Changes to a minibinder against bacterial 5-formyltetrahydrofolate cyclo-ligase

The target is a bacterial 5-formyltetrahydrofolate cyclo-ligase: MITKESVRTDFPDAPEGKASGKSAELVRRLDGYQEAKRIFVGPTARLQQVRINALTDGKELLVPAPGLKEGFYLLKPYEIPFKHLIYAVGYKGLVQYGRKVAAEELCRVPVGLLLTDCLAVDPAGYFVGEGKGFFDLAVAILAELHGLAPEAEAYALGEQAQIIAQEIECGIWDIRLNGFITAEGIALHNSGGHAGQRILWDLLPPKRIRKITPLWKLSMQIKDALGVAVVD

The starting binder is: SEEFEREAREAIRALEEDLDVEPARRFLLRLAPGPDVEWSESWLRLEELLVYNLGFEDDEEEIRKQAKEIVELLRRIIEEDRRR

Co-folded model of the target and the binder:
């Protein structure tokens, strides 16, 4: 087994550049994509074409705010000129064309499919993402807010070289991807949704909880309900 | 412009002196190119670092590790603006 820290040392950055058009096209062919009204797509350049395709295909697009600090932005399909879609699905454009989604609102239209990237993925579908569990936390927040469909699956996009032979040491935070999509096809075929994910409060630094609005709000709801502070 | 360079340098100062990335994030939101201009590699990399690499981790150690690259990108962006 190999630690996540060792993987980050060996793969310090995801491969640069945009996801291939073929990888983004394979996403469109997933049953979960065709059925979903709303999809979650990560904010990175690799996933740019996936975000553009979602809007052109009439999907509501949920993208995490920077660091999840304000939670999630929603872009609605057919409201953005086609020539501005590249801009709109980037950070600045997301703030301009998108809308911050209140926690209470996320359950109205659950996310039916989640797409992310990674530094590496192992044979079982465990992975190391950029940041310290950014995607795992986003999924847990959505699950706690009832914003995930029961069968919502999670895929990462990348390149064949990111599929490593060693098993990654994993903990409770760690999502098992349903598949890994490259220009060559879909690797890994794991079943099961992620709506059962939960926030592991004991593993989150207090500073992180205070800085992420949906976490802070949930922590205060726990305090009010149980009389026990999650954060000092 | 003068506002452009002033805000970029404030982002550099805040990061170098206080390990504070928020001025850089505000600079990105306010002064990055609009929808009709192709973004340079420097802008794209700056966005990548500020949007997800540091977003969960406003952890002083992680910011310290990336601060040099962010400052270099901001300086390149100033030079790019001067050449337009």

Nothing here is measured in the lab; the structures and the effect of each change are computed predictions.

The first design puts lysine in place of the binder's Glu22, in helix 2, and comes out behind in the prediction, with no reliable placement on the target. Glu22 has no steady contact to lose, but the binder's Arg25 already sits near the target's Lys69, so another positive charge may add repulsion. The starting binder remains the parent, the design on which further changes are made.

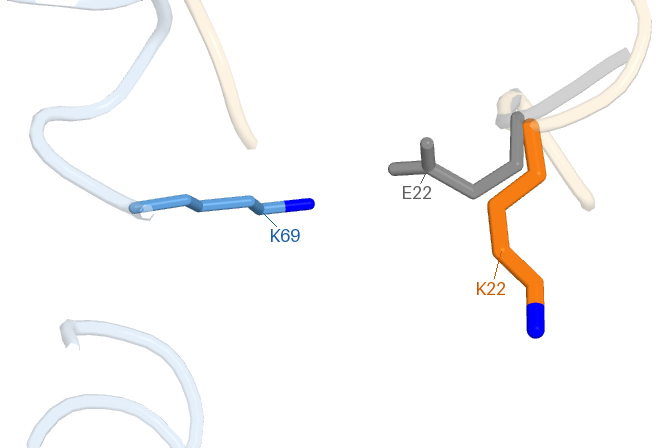
Lysine in place of Glu22, laid onto the parent's pose with the target's Lys69; old side chains are gray, new ones orange and target residues blue. Only one of the repeated predictions is pictured each time, with dashes for its possible hydrogen bonds; the text follows the consensus of the predictions, so the two can differ.

With leucine in place of Phe56, in helix 3, predicted binding is stronger. The phenylalanine lies against the target's Phe134, Leu137, Arg208 and Ile212, whereas leucine holds no steady contact. The binder shifts, however: its Tyr52 gains a hydrogen bond to the target's Asp117 and packing against Phe134, and its Glu22 reaches the target's Lys69. The gain presumably comes from this repositioning, and the design becomes the parent.

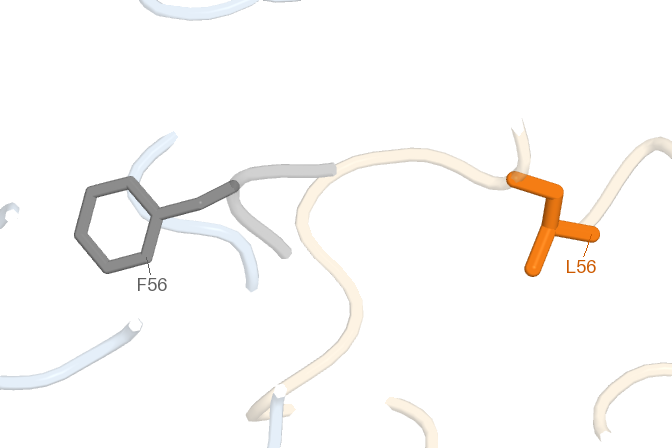
Leucine in place of Phe56, with the old binder laid onto the new pose and no target residue near enough to draw.

Glutamate in place of Leu28, in helix 2, comes out far behind in the prediction. Leucine rests against the target's Tyr91, and with glutamate the binding position becomes uncertain. A carboxylate is costly to strip of water and probably suits this aromatic surface poorly. Leu28 stays.

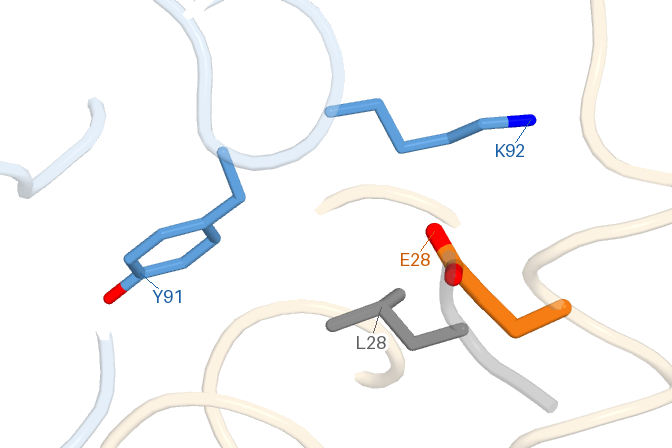
Glutamate in place of Leu28, with the target's Tyr91 and Lys92.

The next design has glutamine in place of Gly55, phenylalanine in place of Leu56 and glutamate in place of Gln66, and predicted binding is much stronger. Glycine only grazes the target's Arg208, while glutamine packs against Gly131 and Phe134. In a shifted pose, the restored ring at 56 regains its four earlier partners and adds the target's Gly67 and Gly131. Position 66, in helix 4, has no steady contact either way. Fuller packing by helix 3 is a plausible cause, though no single change can take the credit. All three pass into the new parent.

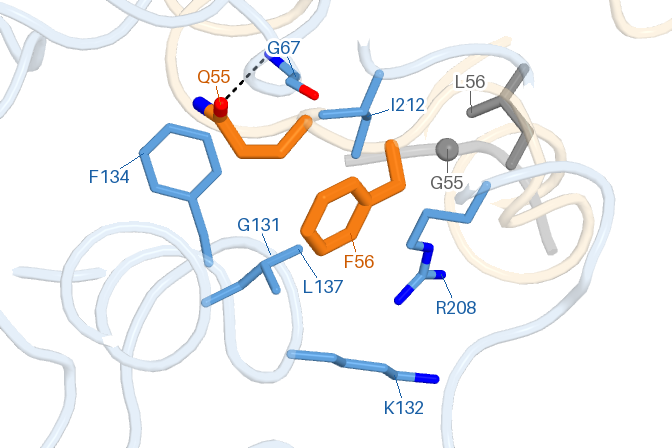
Glutamine in place of Gly55 and phenylalanine in place of Leu56, with the old binder laid onto the new pose, by the target's Gly131, Phe134 and Arg208.

Tyrosine in place of both Glu22 and Phe56 leaves the design far behind in the prediction. In this parent Glu22 forms a salt bridge with the target's Lys69, which tyrosine cannot replace. Tyr56 keeps only the target's Gly131 and Arg208, perhaps because its hydroxyl fits poorly among the nonpolar side chains, and the binder's Asp58 loses its salt bridge to Arg208. Either change could be responsible, and neither is kept.

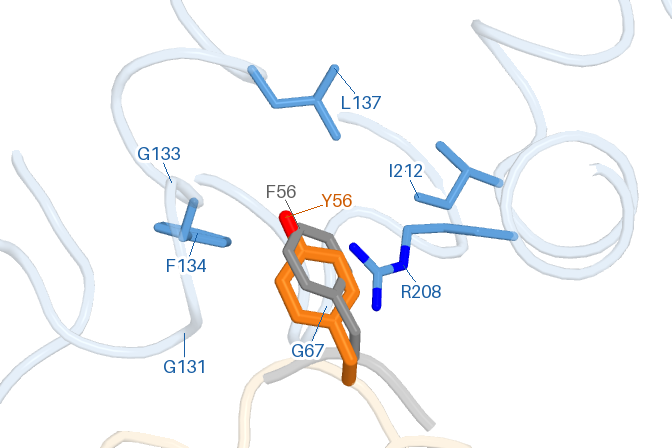
Tyrosine in place of Phe56, with target residues including Gly131, Phe134, Leu137 and Arg208.

Predicted binding is weaker with valine in place of both Leu29 and Asp58. In helix 2, the shorter Val29 still meets the target's Tyr91 and Val95, but trades packing against Lys92 for a backbone hydrogen bond. In the loop after helix 3, Val58 gives up aspartate's contacts with the target's Lys207 and Arg208, including the salt bridge, and merely brushes Lys132. The lost charge pair may matter as much as the shorter leucine position. The parent stands.

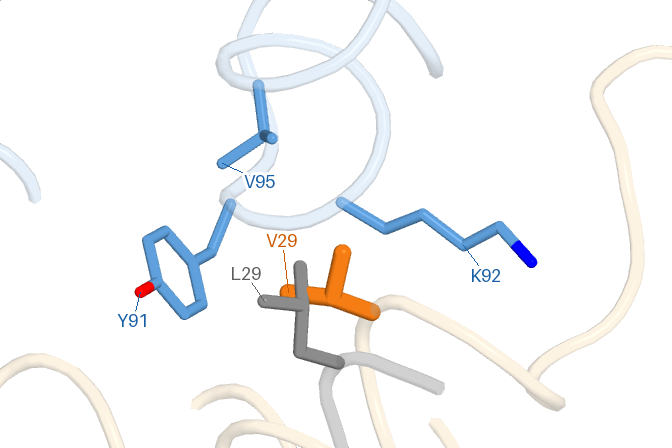
Valine in place of Leu29, with the target's Tyr91, Lys92 and Val95.

Lysine in place of Leu31, in helix 2, falls far behind in the prediction. Both side chains only skim the target's Lys92, and the one contact lost is between the binder's Phe56 and the target's Ile212, so the contacts explain little. Repulsion from Lys92 or poorer packing within the binder may contribute. Leu31 is retained.

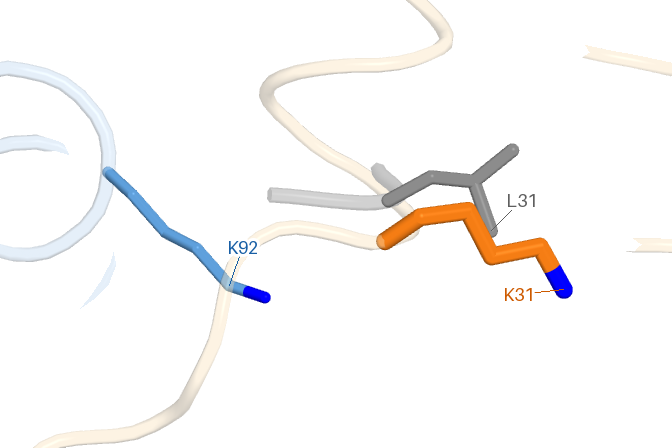
Lysine in place of Leu31, with the target's Lys92.

With valine in place of Phe56 and tyrosine in place of Glu57, predicted binding is much weaker. Valine hardly reaches the target's Phe134 and loses the ring's other contacts. Tyr57 leans on the target's Lys132 but forfeits glutamate's salt bridges to Lys69 and Lys211. The pose moves, and the binder's Leu28, Leu29 and Gln55 each lose a contact. Nonpolar packing and charge pairing go together here, so their shares are unclear. Both changes are dropped.

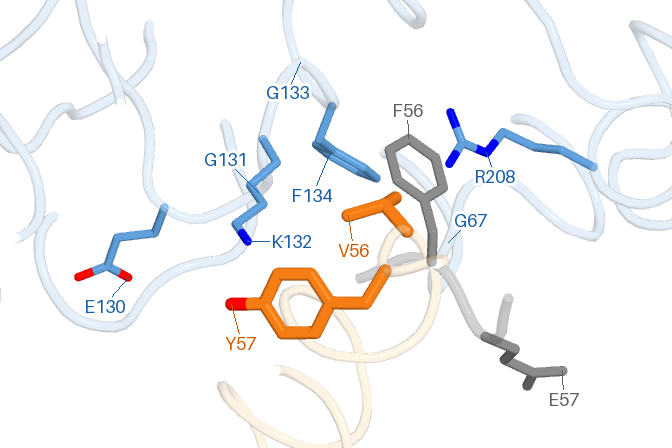
Valine in place of Phe56 and tyrosine in place of Glu57, with target residues including Lys132, Phe134 and Arg208.

A design with tyrosine in place of Leu29, methionine in place of Ala32 and tyrosine in place of Pro33 comes out far behind in the prediction and has no dependable pose. In the parent, Leu29 sits against the target's Tyr91, Lys92 and Val95, the backbone of Ala32 hydrogen bonds to Lys92, and Pro33 lightly touches Tyr87 and Lys92. Three larger side chains may crowd this surface, and losing proline may loosen the loop. None is carried forward.

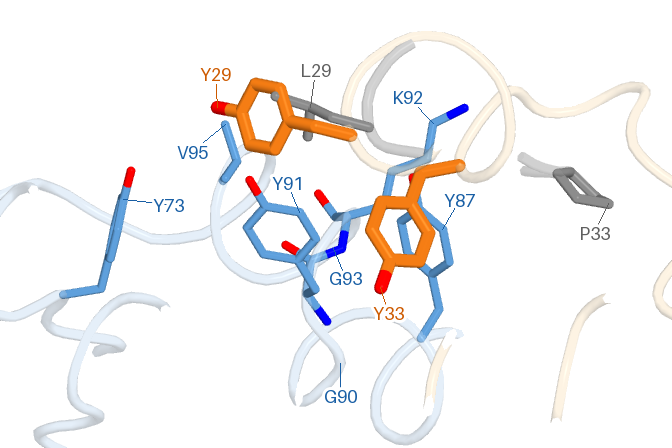
Tyrosine in place of Leu29 and Pro33, laid onto the parent's pose, with target residues including Tyr87, Tyr91, Lys92 and Val95.

Glutamate in place of Asp18, together with valine in place of Asn53, comes out far ahead in the prediction. Position 18, in helix 1, has no steady contact before or after. Asn53, in helix 3, only grazes the target's Asp13, Glu130 and Gly131, and valine holds none of these. The pose shifts so that the binder's Arg25 hydrogen bonds to the target's Tyr91, while its Glu47 gains packing against Gly90 and a hydrogen bond to the backbone of Lys92. Leu28 and Tyr52 of the binder give up some packing. The benefit looks indirect, perhaps through how the helices settle, and belongs to the pair. This is the new parent.

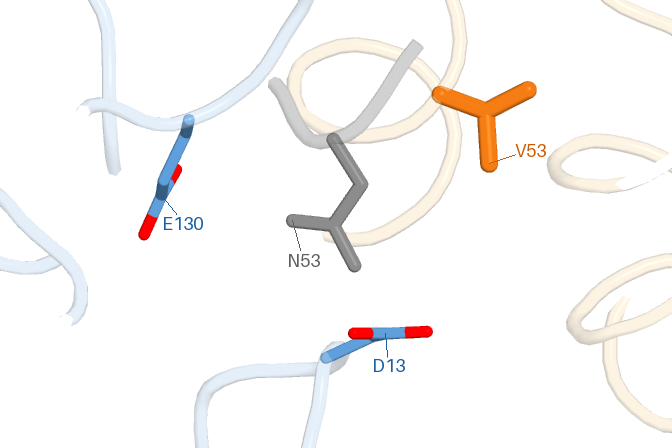
Valine in place of Asn53, with the target's Asp13 and Glu130.

Arginine in place of Tyr52 and aspartate in place of Glu62 leave predicted binding about the same. Tyrosine lies against the target's Ala14, Pro15 and Glu130; arginine keeps only Glu130, now with a salt bridge. Asp62, in helix 4, pairs with the target's Lys132 where glutamate had no steady partner. These gains may be offset by the lost packing and by the loss of the hydrogen bond from the binder's Gln55 to Glu130. The parent is unchanged.

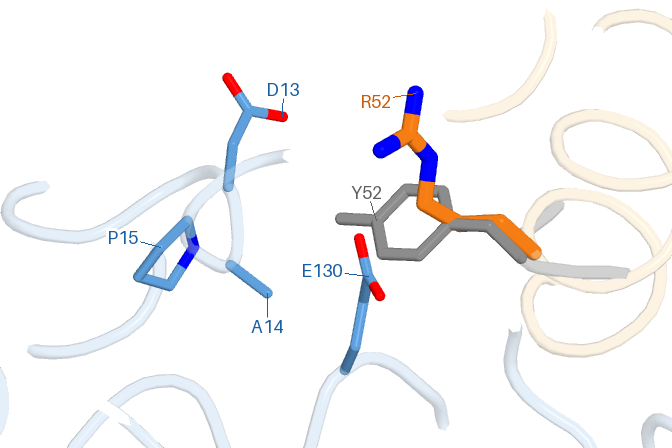
Arginine in place of Tyr52, with the target's Asp13, Ala14, Pro15 and Glu130.

With methionine in place of Pro35, glycine in place of Glu47 and lysine in place of Tyr52, the design comes out behind in the prediction. Met35 keeps proline's contacts with the target's His84 and Tyr87 and adds Tyr97, while Lys52 forms salt bridges with the target's Asp13 and Glu130. Glycine, though, loses all of Glu47's packing and hydrogen bonds along the target's Gly90 to Lys92, and may weaken helix 3. That is a likely cost, although the binder's Asp36 and Gln55 also lose hydrogen bonds. The changes are not kept.

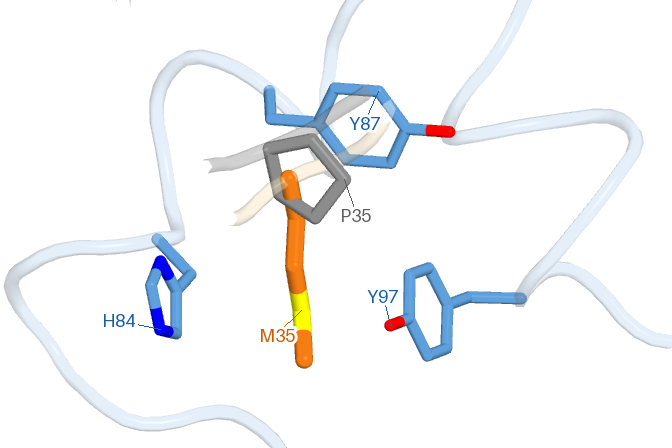
Methionine in place of Pro35, with the target's His84, Tyr87 and Tyr97.

Predicted binding is much weaker with tyrosine in place of Arg25, arginine in place of Leu31 and lysine in place of Glu57. Tyr25 still packs against the target's Tyr91 but loses the hydrogen bond to it and the salt bridge to Glu70. Arg31, like leucine, scarcely touches the target's Lys92, and Lys57 loses glutamate's salt bridge to the target's Arg208. Two charge pairs vanish and positive charge is added facing basic residues, which probably explains the drop. The parent stays.

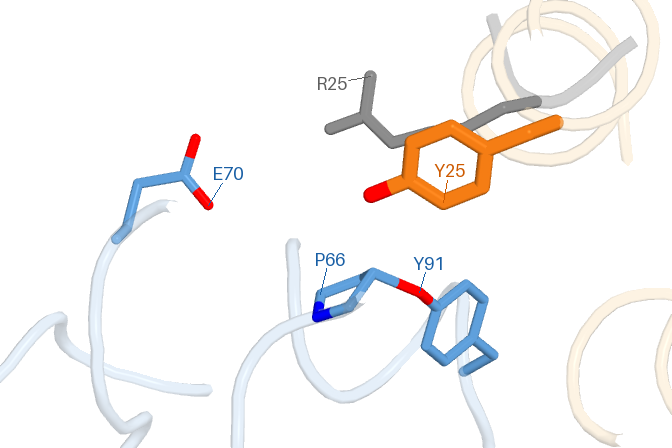
Tyrosine in place of Arg25, with the target's Pro66, Glu70 and Tyr91.

Alanine in place of Pro33, glutamate in place of Asp36 and aspartate in place of Glu62 put the design far behind in the prediction, without a trustworthy pose. In the parent, Pro33 is only lightly engaged and Asp36 hydrogen bonds to the target's His84. Asp62 has already appeared in a design with no net loss, so suspicion falls on the loop, whose shape may depend on the rigid proline and the short aspartate. All three are discarded.

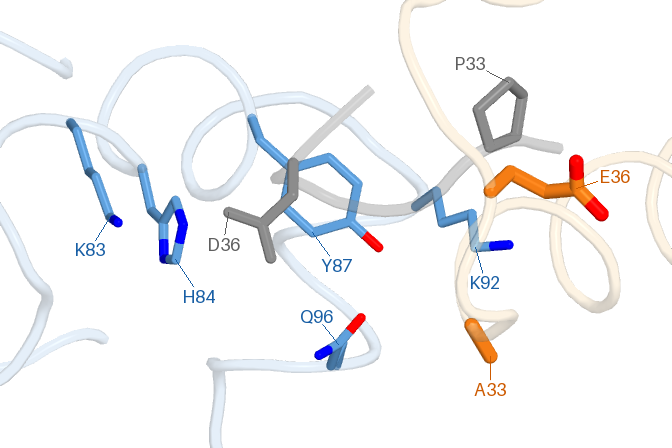
Glutamate in place of Asp36 and alanine in place of Pro33, laid onto the parent's pose, with target residues including His84, Tyr87 and Lys92.

With alanine in place of Pro33, glutamine in place of Pro35 and phenylalanine in place of Gln55, predicted binding is much weaker, and the pose is again uncertain. The loop loses two prolines, including the one resting on the target's His84 and Tyr87. Gln55 packs against the target's Phe134 and hydrogen bonds to Glu130, a side-chain bond that phenylalanine cannot make. Either site could account for the loss, and the parent stands.

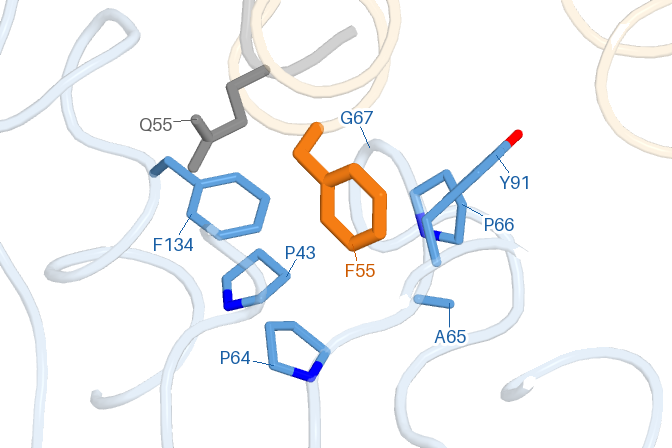
Phenylalanine in place of Gln55, with target residues including Pro43, Pro66, Tyr91 and Phe134.

The best design overall carries Glu18, Val53, Gln55 and Glu66. It comes out far ahead of the start in the prediction, with a confidently modelled interface: SEEFEREAREAIRALEEELDVEPARRFLLRLAPGPDVEWSESWLRLEELLVYVLQFEDDEEEIRKEAKEIVELLRRIIEEDRRR

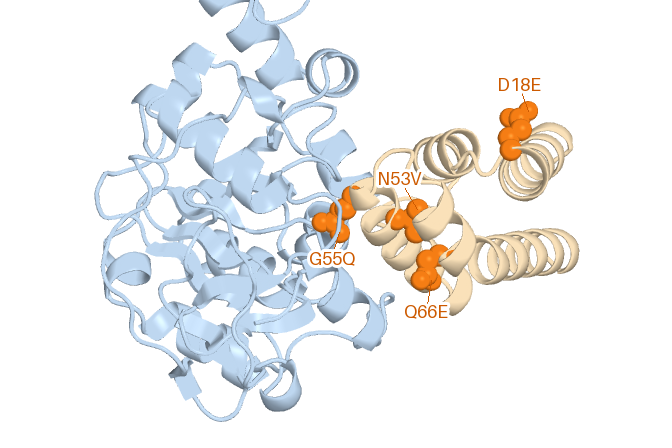
The final complex, with the target pale blue, the binder pale orange and side chains that differ from the start as orange spheres.

The predictions favor a binder that covers the target's Tyr91 and its surroundings with moderately sized nonpolar side chains, here Leu29, Val51 and Leu54. They also favor arginine at binder position 25, reaching the target's Glu70 and Tyr91, and glutamate at 47, bonding to the backbone of the target's Tyr91 and Lys92. Beside the target's His84 and Tyr87, the binder's loop does best with Pro33, Pro35 and Asp36 intact, though these are only ever changed in combination.

Along helix 3, the preferred arrangement has glutamine at 55, meeting the target's Glu130, Lys132 and Phe134, and phenylalanine at 56. The value of that ring depends on context: leucine does better in the starting binder, and in the final pose the ring contacts only the target's Gly131. Position 52 appears to accept arginine as well as tyrosine. Acidic residues at binder positions 57 to 59 complement the target's Arg208, Lys211 and Lys132. The predictions argue against removing those charges, adding lysine at 22, putting charges in place of Leu28 or Leu31, and loading the region from 29 to 33 with bulky side chains.